Engineer: The target is a Fur family transcriptional regulator from Thiomicrorhabdus: MDSLEQNLTQVRIQCQNNGVKLTPLREQVLRIMLQNTQPQSAYEILQSYQNEYNPKAQPMTIYRALNFLEQIDAVHRLSSTRQYIVCDHLGHGHSHHGFTQFLICDECGQLQEIEMEESIWQKLLNEAAAYQFTPNSTAIEIHGLCRQCASSI

The starting design is a 65-residue minibinder: GFFLSEDERERAELIRILERLMSELQKEFDRRMKRSGGDSKREERYFDEVMDDFYKLMAKLEDDQ

Backbone model:
Amino acid sequence: MDSLEQNLTQVRIQCQNNGVKLTPLREQVLRIMLQNTQPQSAYEILQSYQNEYNPKAQPMTIYRALNFLEQIDAVHRLSSTRQYIVCDHLGHGHSHHGFTQFLICDECGQLQEIEMEESIWQKLLNEAAAYQFTPNSTAIEIHGLCRQCASSI
Amino acid sequence: GFFLSEDERERAELIRILERLMSELQKEFDRRMKRSGGDSKREERYFDEVMDDFYKLMAKLEDDQ
């Protein structure tokens, strides 16, 4: 798992550079998420952690770890599904180049992360501003059907 | 700190109660998922919603940054 270990190393470096601690527990949670390419619920992550590392781990411990990983931009929580994904740009510590689209299949749960062109995002912001609304989001979640699930209709 | 105020002791007790309740809810949900064969997306979303609410309450009580 060369790419998994590379991703973990990048997060370790990011944490060291930012003066925050990637505890063994936090790293173990991130490792669980890196082993699965699909979005996972907090329940699924909790189950995997209890099965692989500590059967007596309390749910709150896992929720605290997920909050930490989100705060350092290692993971993203999908507002529409409450699921978590690992971000594409682990350990780089720079601002995103723009805004993100998440394409979510309602049938199989497959997720695609697409960087949105800044001009498109700016147009959406300008439309919101016309209604005196100031968005605080940096991503859009779009639900639908992936190619495979749409073919099965 | 080393000497907790009365408010800090009450908050710590509430946090411990919430942690125990979250653990008991997980045990109940695990039992239900086992009975259903693990195929209950609706109940899983409901469980996640409830647990997220408990976590948010606990985070407020802990006064985390």

Where do they meet?

Analyst: Every structure and outcome here is a computed prediction, not a measurement. The binder's two helices cover a patch formed by target Y43, L46, P59, M60 and Y63, using M22, Q26 and F29 from helix 1 and F47, M51, Y55 and M58 from helix 2. Around it, acidic binder residues pair with target arginines: E19 and E62 with R64, E49 with R82, and D52 with R77 and R82.

Engineer: What does Q26→V + D52→E do to the binder?

Analyst: It ranks worse than the start, which remains the running best. Valine still lies against target L46 and P59, but has no amide to hydrogen-bond with Q50. E52 keeps the aspartate's salt bridges. Elsewhere, target Y43 loses its packing with binder E44 and its backbone hydrogen bond to binder D48. Either edit could be responsible.

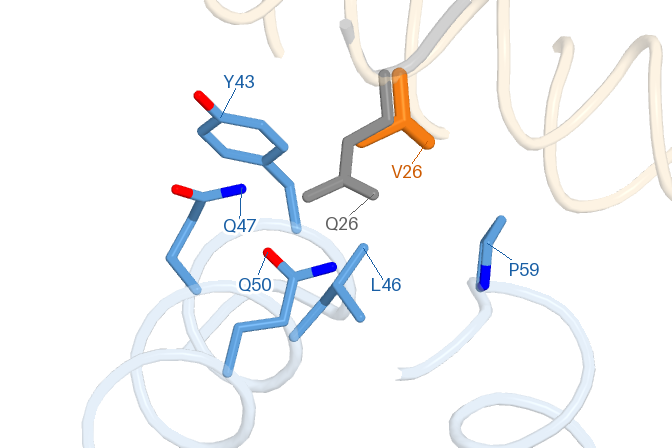
Q26→V beside target Y43, L46, Q47, Q50 and P59, with the old side chain gray, the new one orange and target residues blue. Here and below, any dashes link polar atoms that lie close in one sampled model; the text goes by what most predictions agree on, which may be fewer bonds.

Engineer: And F29→V + D30→S + F47→N + Y55→F?

Analyst: That design ranks far worse and cannot be placed reliably on the target. Originally, binder F29 and F47 rest against target Y43, while D30 hydrogen-bonds to Y43 and Q47. Smaller side chains may dismantle the pocket around that tyrosine, though their effects cannot be separated from removing the hydroxyl of binder Y55.

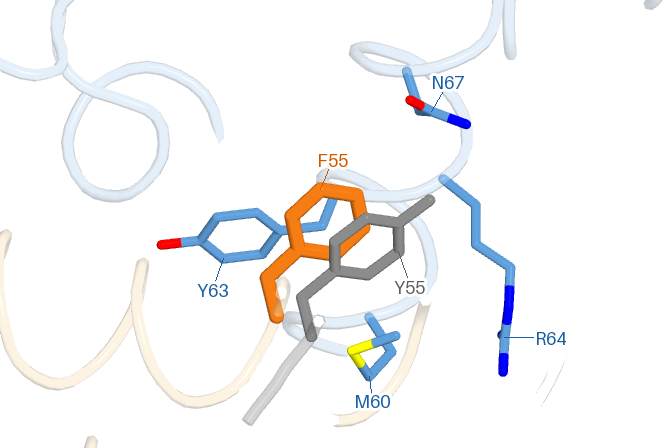
Y55→F with target M60, Y63, R64 and N67.

Engineer: How about S23→N + F29→Y + R45→M?

Analyst: It also ranks far worse, with no dependable arrangement of the two chains. In the running best, S23 only grazes target Q58 and P59, F29 meets target Y43, and R45 has no stable partner. Those contacts do not explain so large a drop.

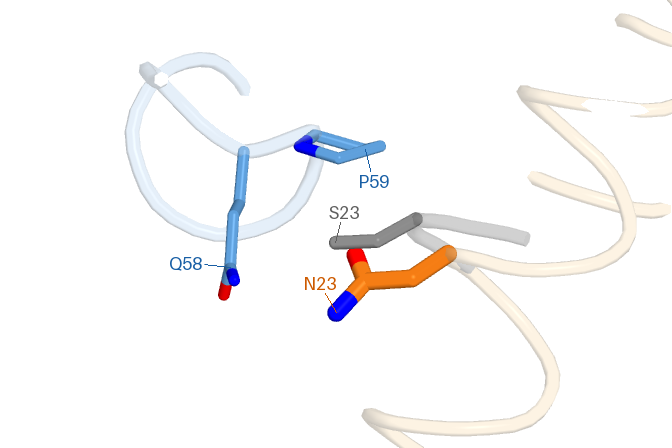
S23→N beside target Q58 and P59.

Engineer: What happens with D30→I + Y55→D + M58→F?

Analyst: The design ranks far worse, and its position is uncertain. Isoleucine cannot make D30's hydrogen bonds. Aspartate puts a short, charged group where a ring covered target M60, Y63, R64 and N67, and phenylalanine stiffens a side chain next to M60. Any of these could hurt.

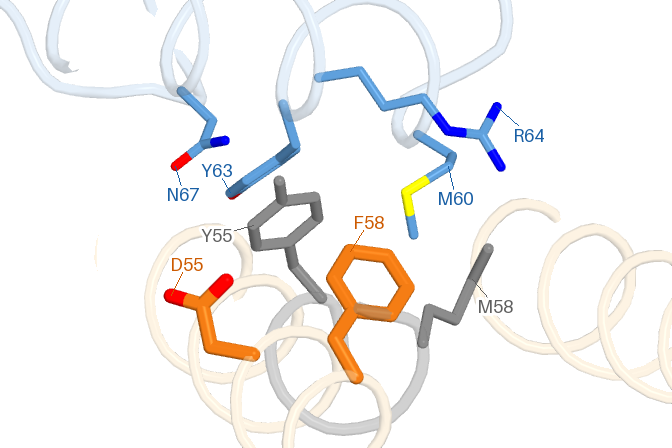
Y55→D + M58→F overlaid on the earlier design's pose, with target M60, Y63, R64 and N67.

Engineer: And Q26→S + R45→Q + Y55→F?

Analyst: Again the ranking is far worse, without a trustworthy pose. Serine is probably too short to follow glutamine across target L46, P59 and Q50, and phenylalanine cannot hydrogen-bond to target N67. Binder R45 has no lasting contact to lose, but no edit is isolated here.

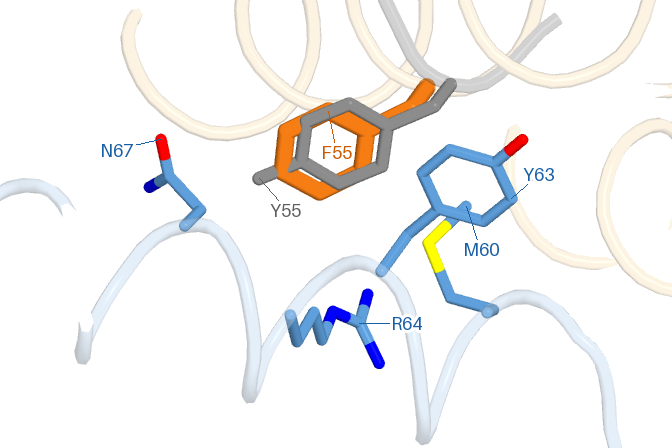
Y55→F near target M60, Y63, R64 and N67.

Engineer: What about E44→L + E49→Y + D52→P + E62→S, all in helix 2?

Analyst: Together they rank far worse, leaving the binder's placement unresolved. They remove acids that pair with target R64, R77 and R82, as well as the one that hydrogen-bonds to target S41. Proline also lacks the backbone NH a helix needs, so both charge pairing and helix shape may suffer.

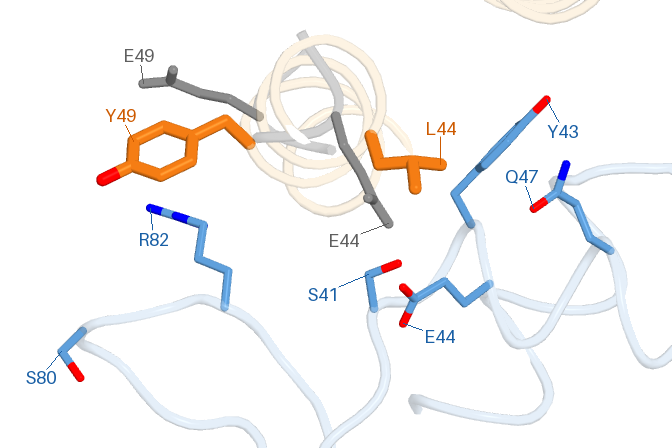
E44→L + E49→Y with target S41, Y43, E44, Q47, S80 and R82.

Engineer: How does E6→L + S23→N fare?

Analyst: It ranks about the same, so the start stays the running best. Binder position 6 makes no steady contact either way, and asparagine brushes target Q58 and P59 much as serine does. S23→N alone therefore seems unlikely to explain the earlier collapse.

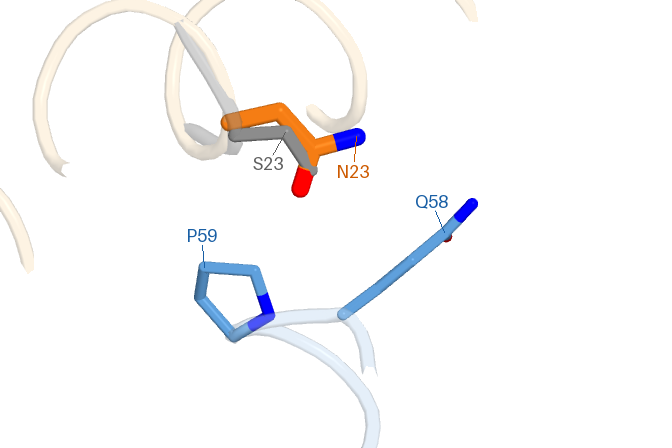
S23→N next to target Q58 and P59.

Engineer: And Q26→V + K60→E?

Analyst: This ranks worse. Binder position 60 stays out of the interface. V26 touches target Y43, L46 and P59 but gives up the Q50 hydrogen bond. Binder E44 and D48 again lose their interactions with target Y43, and the bond to target S41 goes too. Both valine designs show similar losses, which suggests that valine, a β-branched residue, suits this helical position poorly.

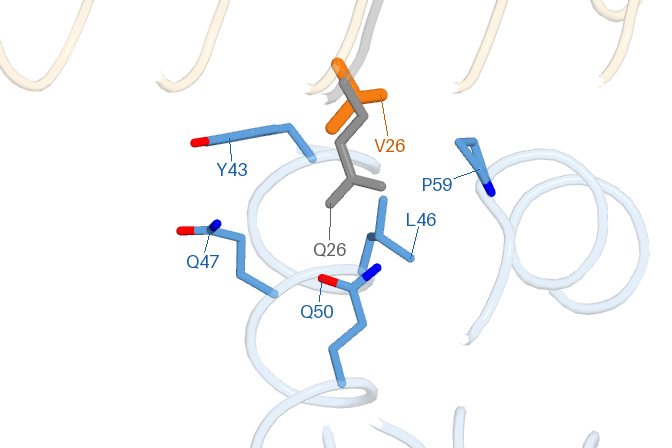
Q26→V among target Y43, L46, Q47, Q50 and P59.

Engineer: What comes of F2→P + D52→E + A59→E?

Analyst: It ranks better and becomes the running best, carrying all three edits forward. The longer E52 retains the salt bridges to target R77 and R82, while E59 just reaches target N67. P2, in a loop, has no regular target contact. Extra negative charge may suit this arginine-rich site, but the contacts do not single out a cause.

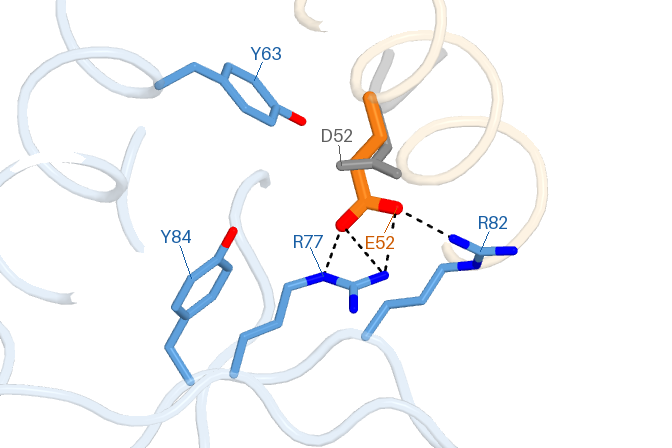
D52→E with target Y63, R77, R82 and Y84.

Engineer: From there, what about S23→Q + Q26→E + D48→E + E62→M?

Analyst: That ranks far worse, and no reliable complex emerges. E26 would put a charge against nonpolar target L46 and P59, and M62 cannot form the salt bridge to target R64. Lengthening binder S23 and D48 might also crowd the interface. Their individual effects are unknown.

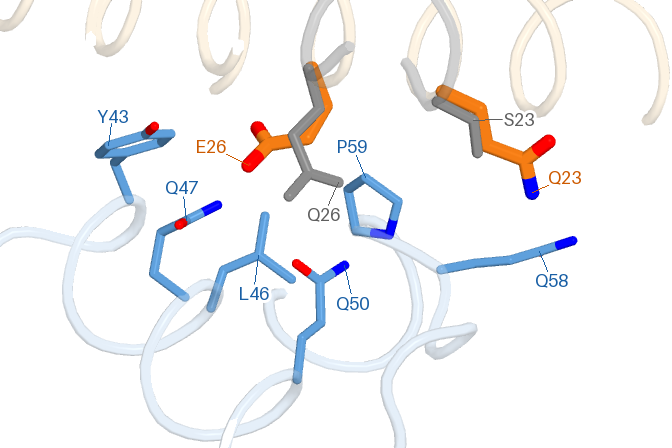
Q26→E + S23→Q overlaid on the earlier design's pose, with target Y43, L46, Q47, Q50, Q58 and P59.

Engineer: And E19→Q + M22→F + D48→W + Y55→A?

Analyst: These rank far worse too, with the docking left uncertain. Alanine removes Y55's broad contact surface, and glutamine removes a charge paired with target R64. Bulky rings may also fit badly where binder M22 nestles among target P59, M60 and Y63, or where binder D48 meets the backbone of target Y43.

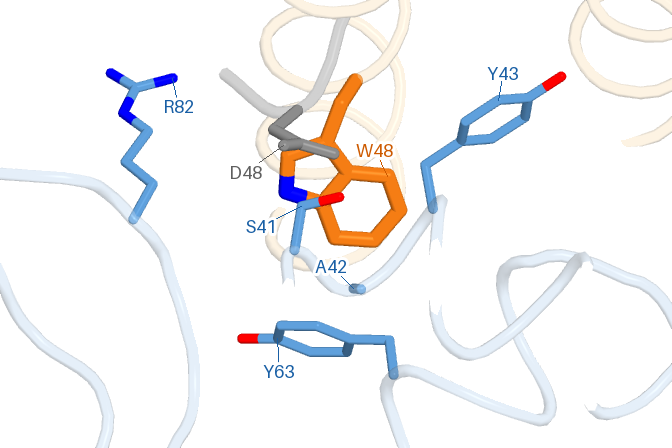
D48→W beside target S41, A42, Y43, Y63 and R82.

Engineer: How about F29→H + D30→K + D48→L + E49→A?

Analyst: It ranks far worse, with no credible pose to inspect. Binder F29, D30 and D48 all engage target Y43 in the running best, and E49 pairs with target R82. Changing the tyrosine's surroundings while removing three acids and adding a lysine is plausibly too much for this site.

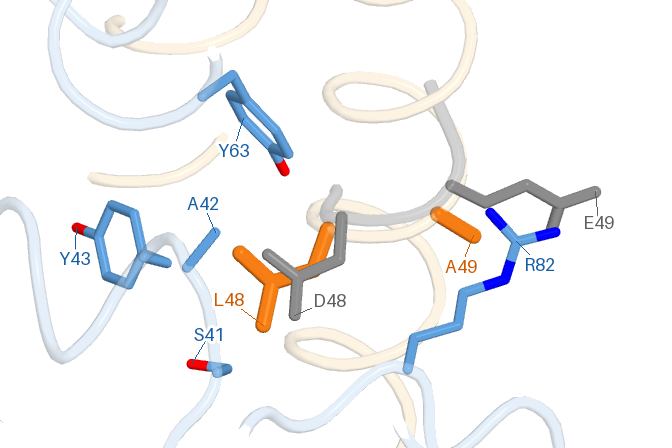
D48→L + E49→A near target S41, A42, Y43, Y63 and R82.

Engineer: What does F29→Y + M58→A give?

Analyst: A design that ranks better, so both edits join the running best. Y29 keeps an aromatic ring against target Y43, and the small A58 still contacts target M60. Binder M33 and E44 stop packing against target Y43, and D48 loses its hydrogen bond to that backbone, so the contacts do not explain the gain. Alanine might favor the helix or leave M60 more room. F29→Y, part of an earlier collapse, is evidently tolerated here.

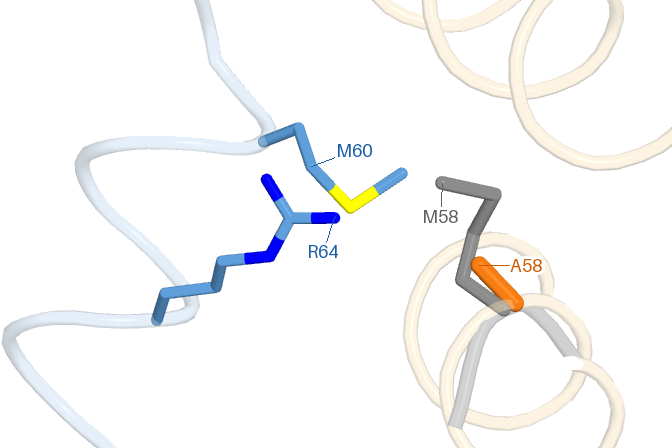
M58→A beside target M60 and R64.

Engineer: And Q26→S + E52→V?

Analyst: The pair ranks far worse. S26 only skims target L46 and P59 and loses the Q50 hydrogen bond. V52 gives up the salt bridges to target R77 and R82 for faint contact with Y63 and R77. Binder D30 gains packing against target Y43, while E49 loses its packing against target R82. Both replacements seem too short to fill their places.

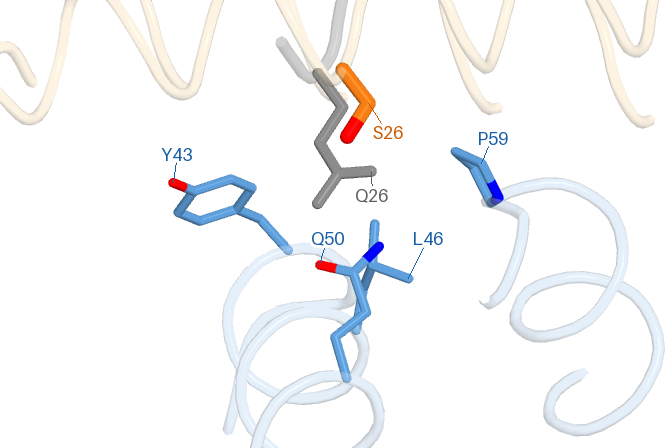
Q26→S with target Y43, L46, Q50 and P59.

Engineer: What about S23→T + Q26→H + E52→Y?

Analyst: The ranking is essentially unchanged, and the edits are not kept. T23 hydrogen-bonds to target Q58, H26 lies against target Y43, L46 and P59 without the Q50 bond, and Y52 trades salt bridges for packing against target Y63 and R77. Binder E19 also loses its bridge to target R64, and D30 its bond to target Q47. The new contacts may offset these losses, suggesting that size matters at 26 and 52.

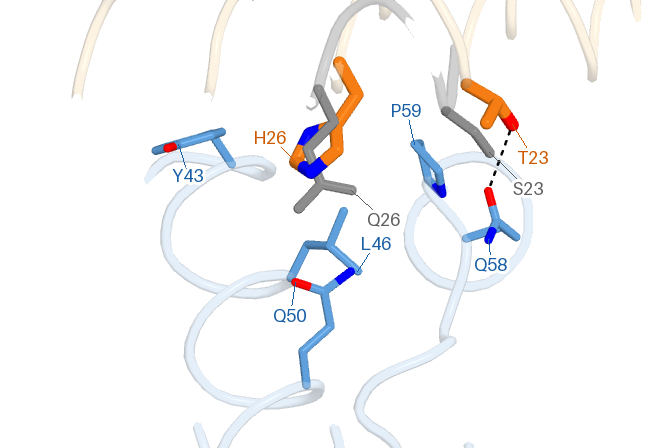
Q26→H + S23→T among target Y43, L46, Q50, Q58 and P59.

Engineer: How does E44→L + Y55→W compare?

Analyst: It ranks about level with the running best, which stays. L44 gives up a hydrogen bond to target S41, but contacts target Y43 and removes a negative charge near the target's own E44. W55 covers the same target residues as tyrosine, while binder E19 loses its bridge to target R64. Gains and losses may cancel.

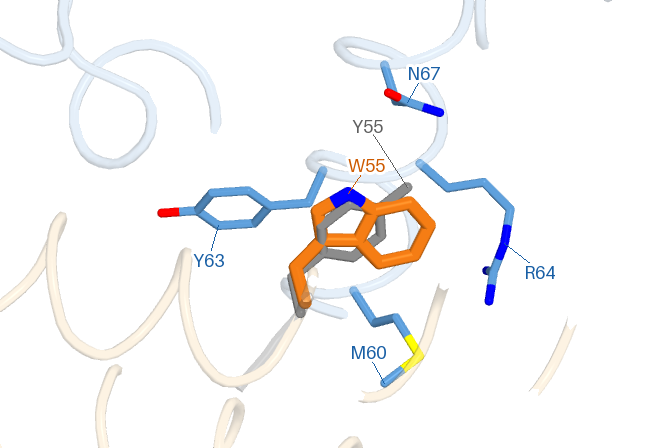
Y55→W against target M60, Y63, R64 and N67.

Engineer: And E19→A + R45→M + D48→L + Y55→F?

Analyst: This ranks better, and all four edits are kept. R45 only brushed target R82, a like charge, whereas M45 settles against T81 and R82. L48 replaces an aspartate left with glancing contacts, and fits against target S41 and R82. F55 keeps the ring's contacts, and the tyrosine it replaces already lacks its bond to target N67. A19 still touches target M60 but loses the R64 bridge. Binder Q26 and D30 gain packing against target Y43 as Q26 loses its bond to target Q50. Nonpolar packing around R82 is a plausible reason, though no edit can be credited alone.

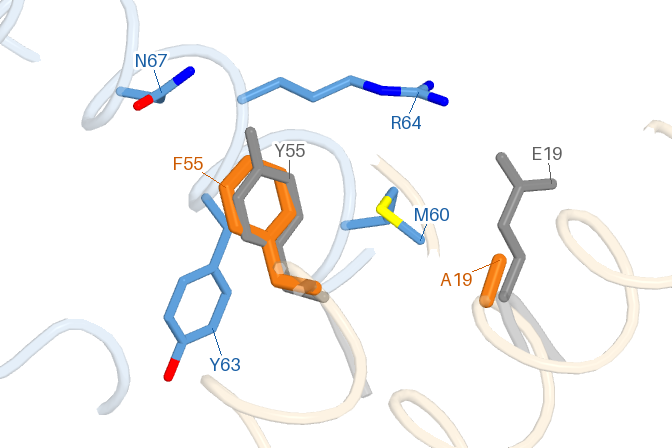
Y55→F + E19→A with target M60, Y63, R64 and N67.

Engineer: Which design is best overall?

Analyst: That one, which ranks far better than the start and has a confidently predicted interface: GPFLSEDERERAELIRILARLMSELQKEYDRRMKRSGGDSKREEMYFLEVMEDFFKLAEKLEDDQ

It carries F2→P + E19→A + F29→Y + R45→M + D48→L + D52→E + Y55→F + M58→A + A59→E.

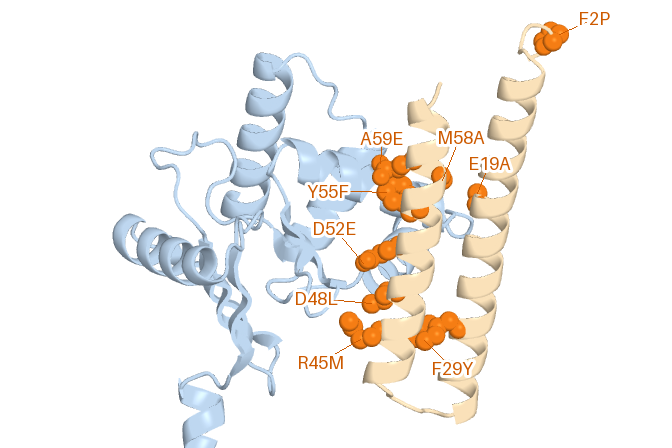
The whole final complex, with the target pale blue, the binder pale orange and side chains that differ from the start as orange spheres.

Engineer: So what does this target want from a binder?

Analyst: The predictions favor a nonpolar center with acidic edges. Binder M22, M51 and an aromatic ring at 55 cover the patch of target P59, M60 and Y63, with alanine sufficient at 19 and 58. Rings at binder 29 and 47 surround target Y43, helped by hydrogen bonds from D30. Position 26 favors glutamine, with histidine tolerated in one combination, and its reach over target L46 and P59 seems more important than the Q50 bond.

Around target R82, the best design combines nonpolar M45 and L48 with acidic E49 and E52, the latter also reaching target R77. Binder E62 pairs with target R64, while S23 and E59 hydrogen-bond to target Q58 and N67, respectively.

The predictions disfavor designs with serine or valine at 26, valine or proline at 52, no ring at 55, or several partners of target Y43 replaced at once. These lessons come from combined edits, and several edits in the best design also appear in designs that rank far worse, so each side chain has to be judged together with the changes that accompany it.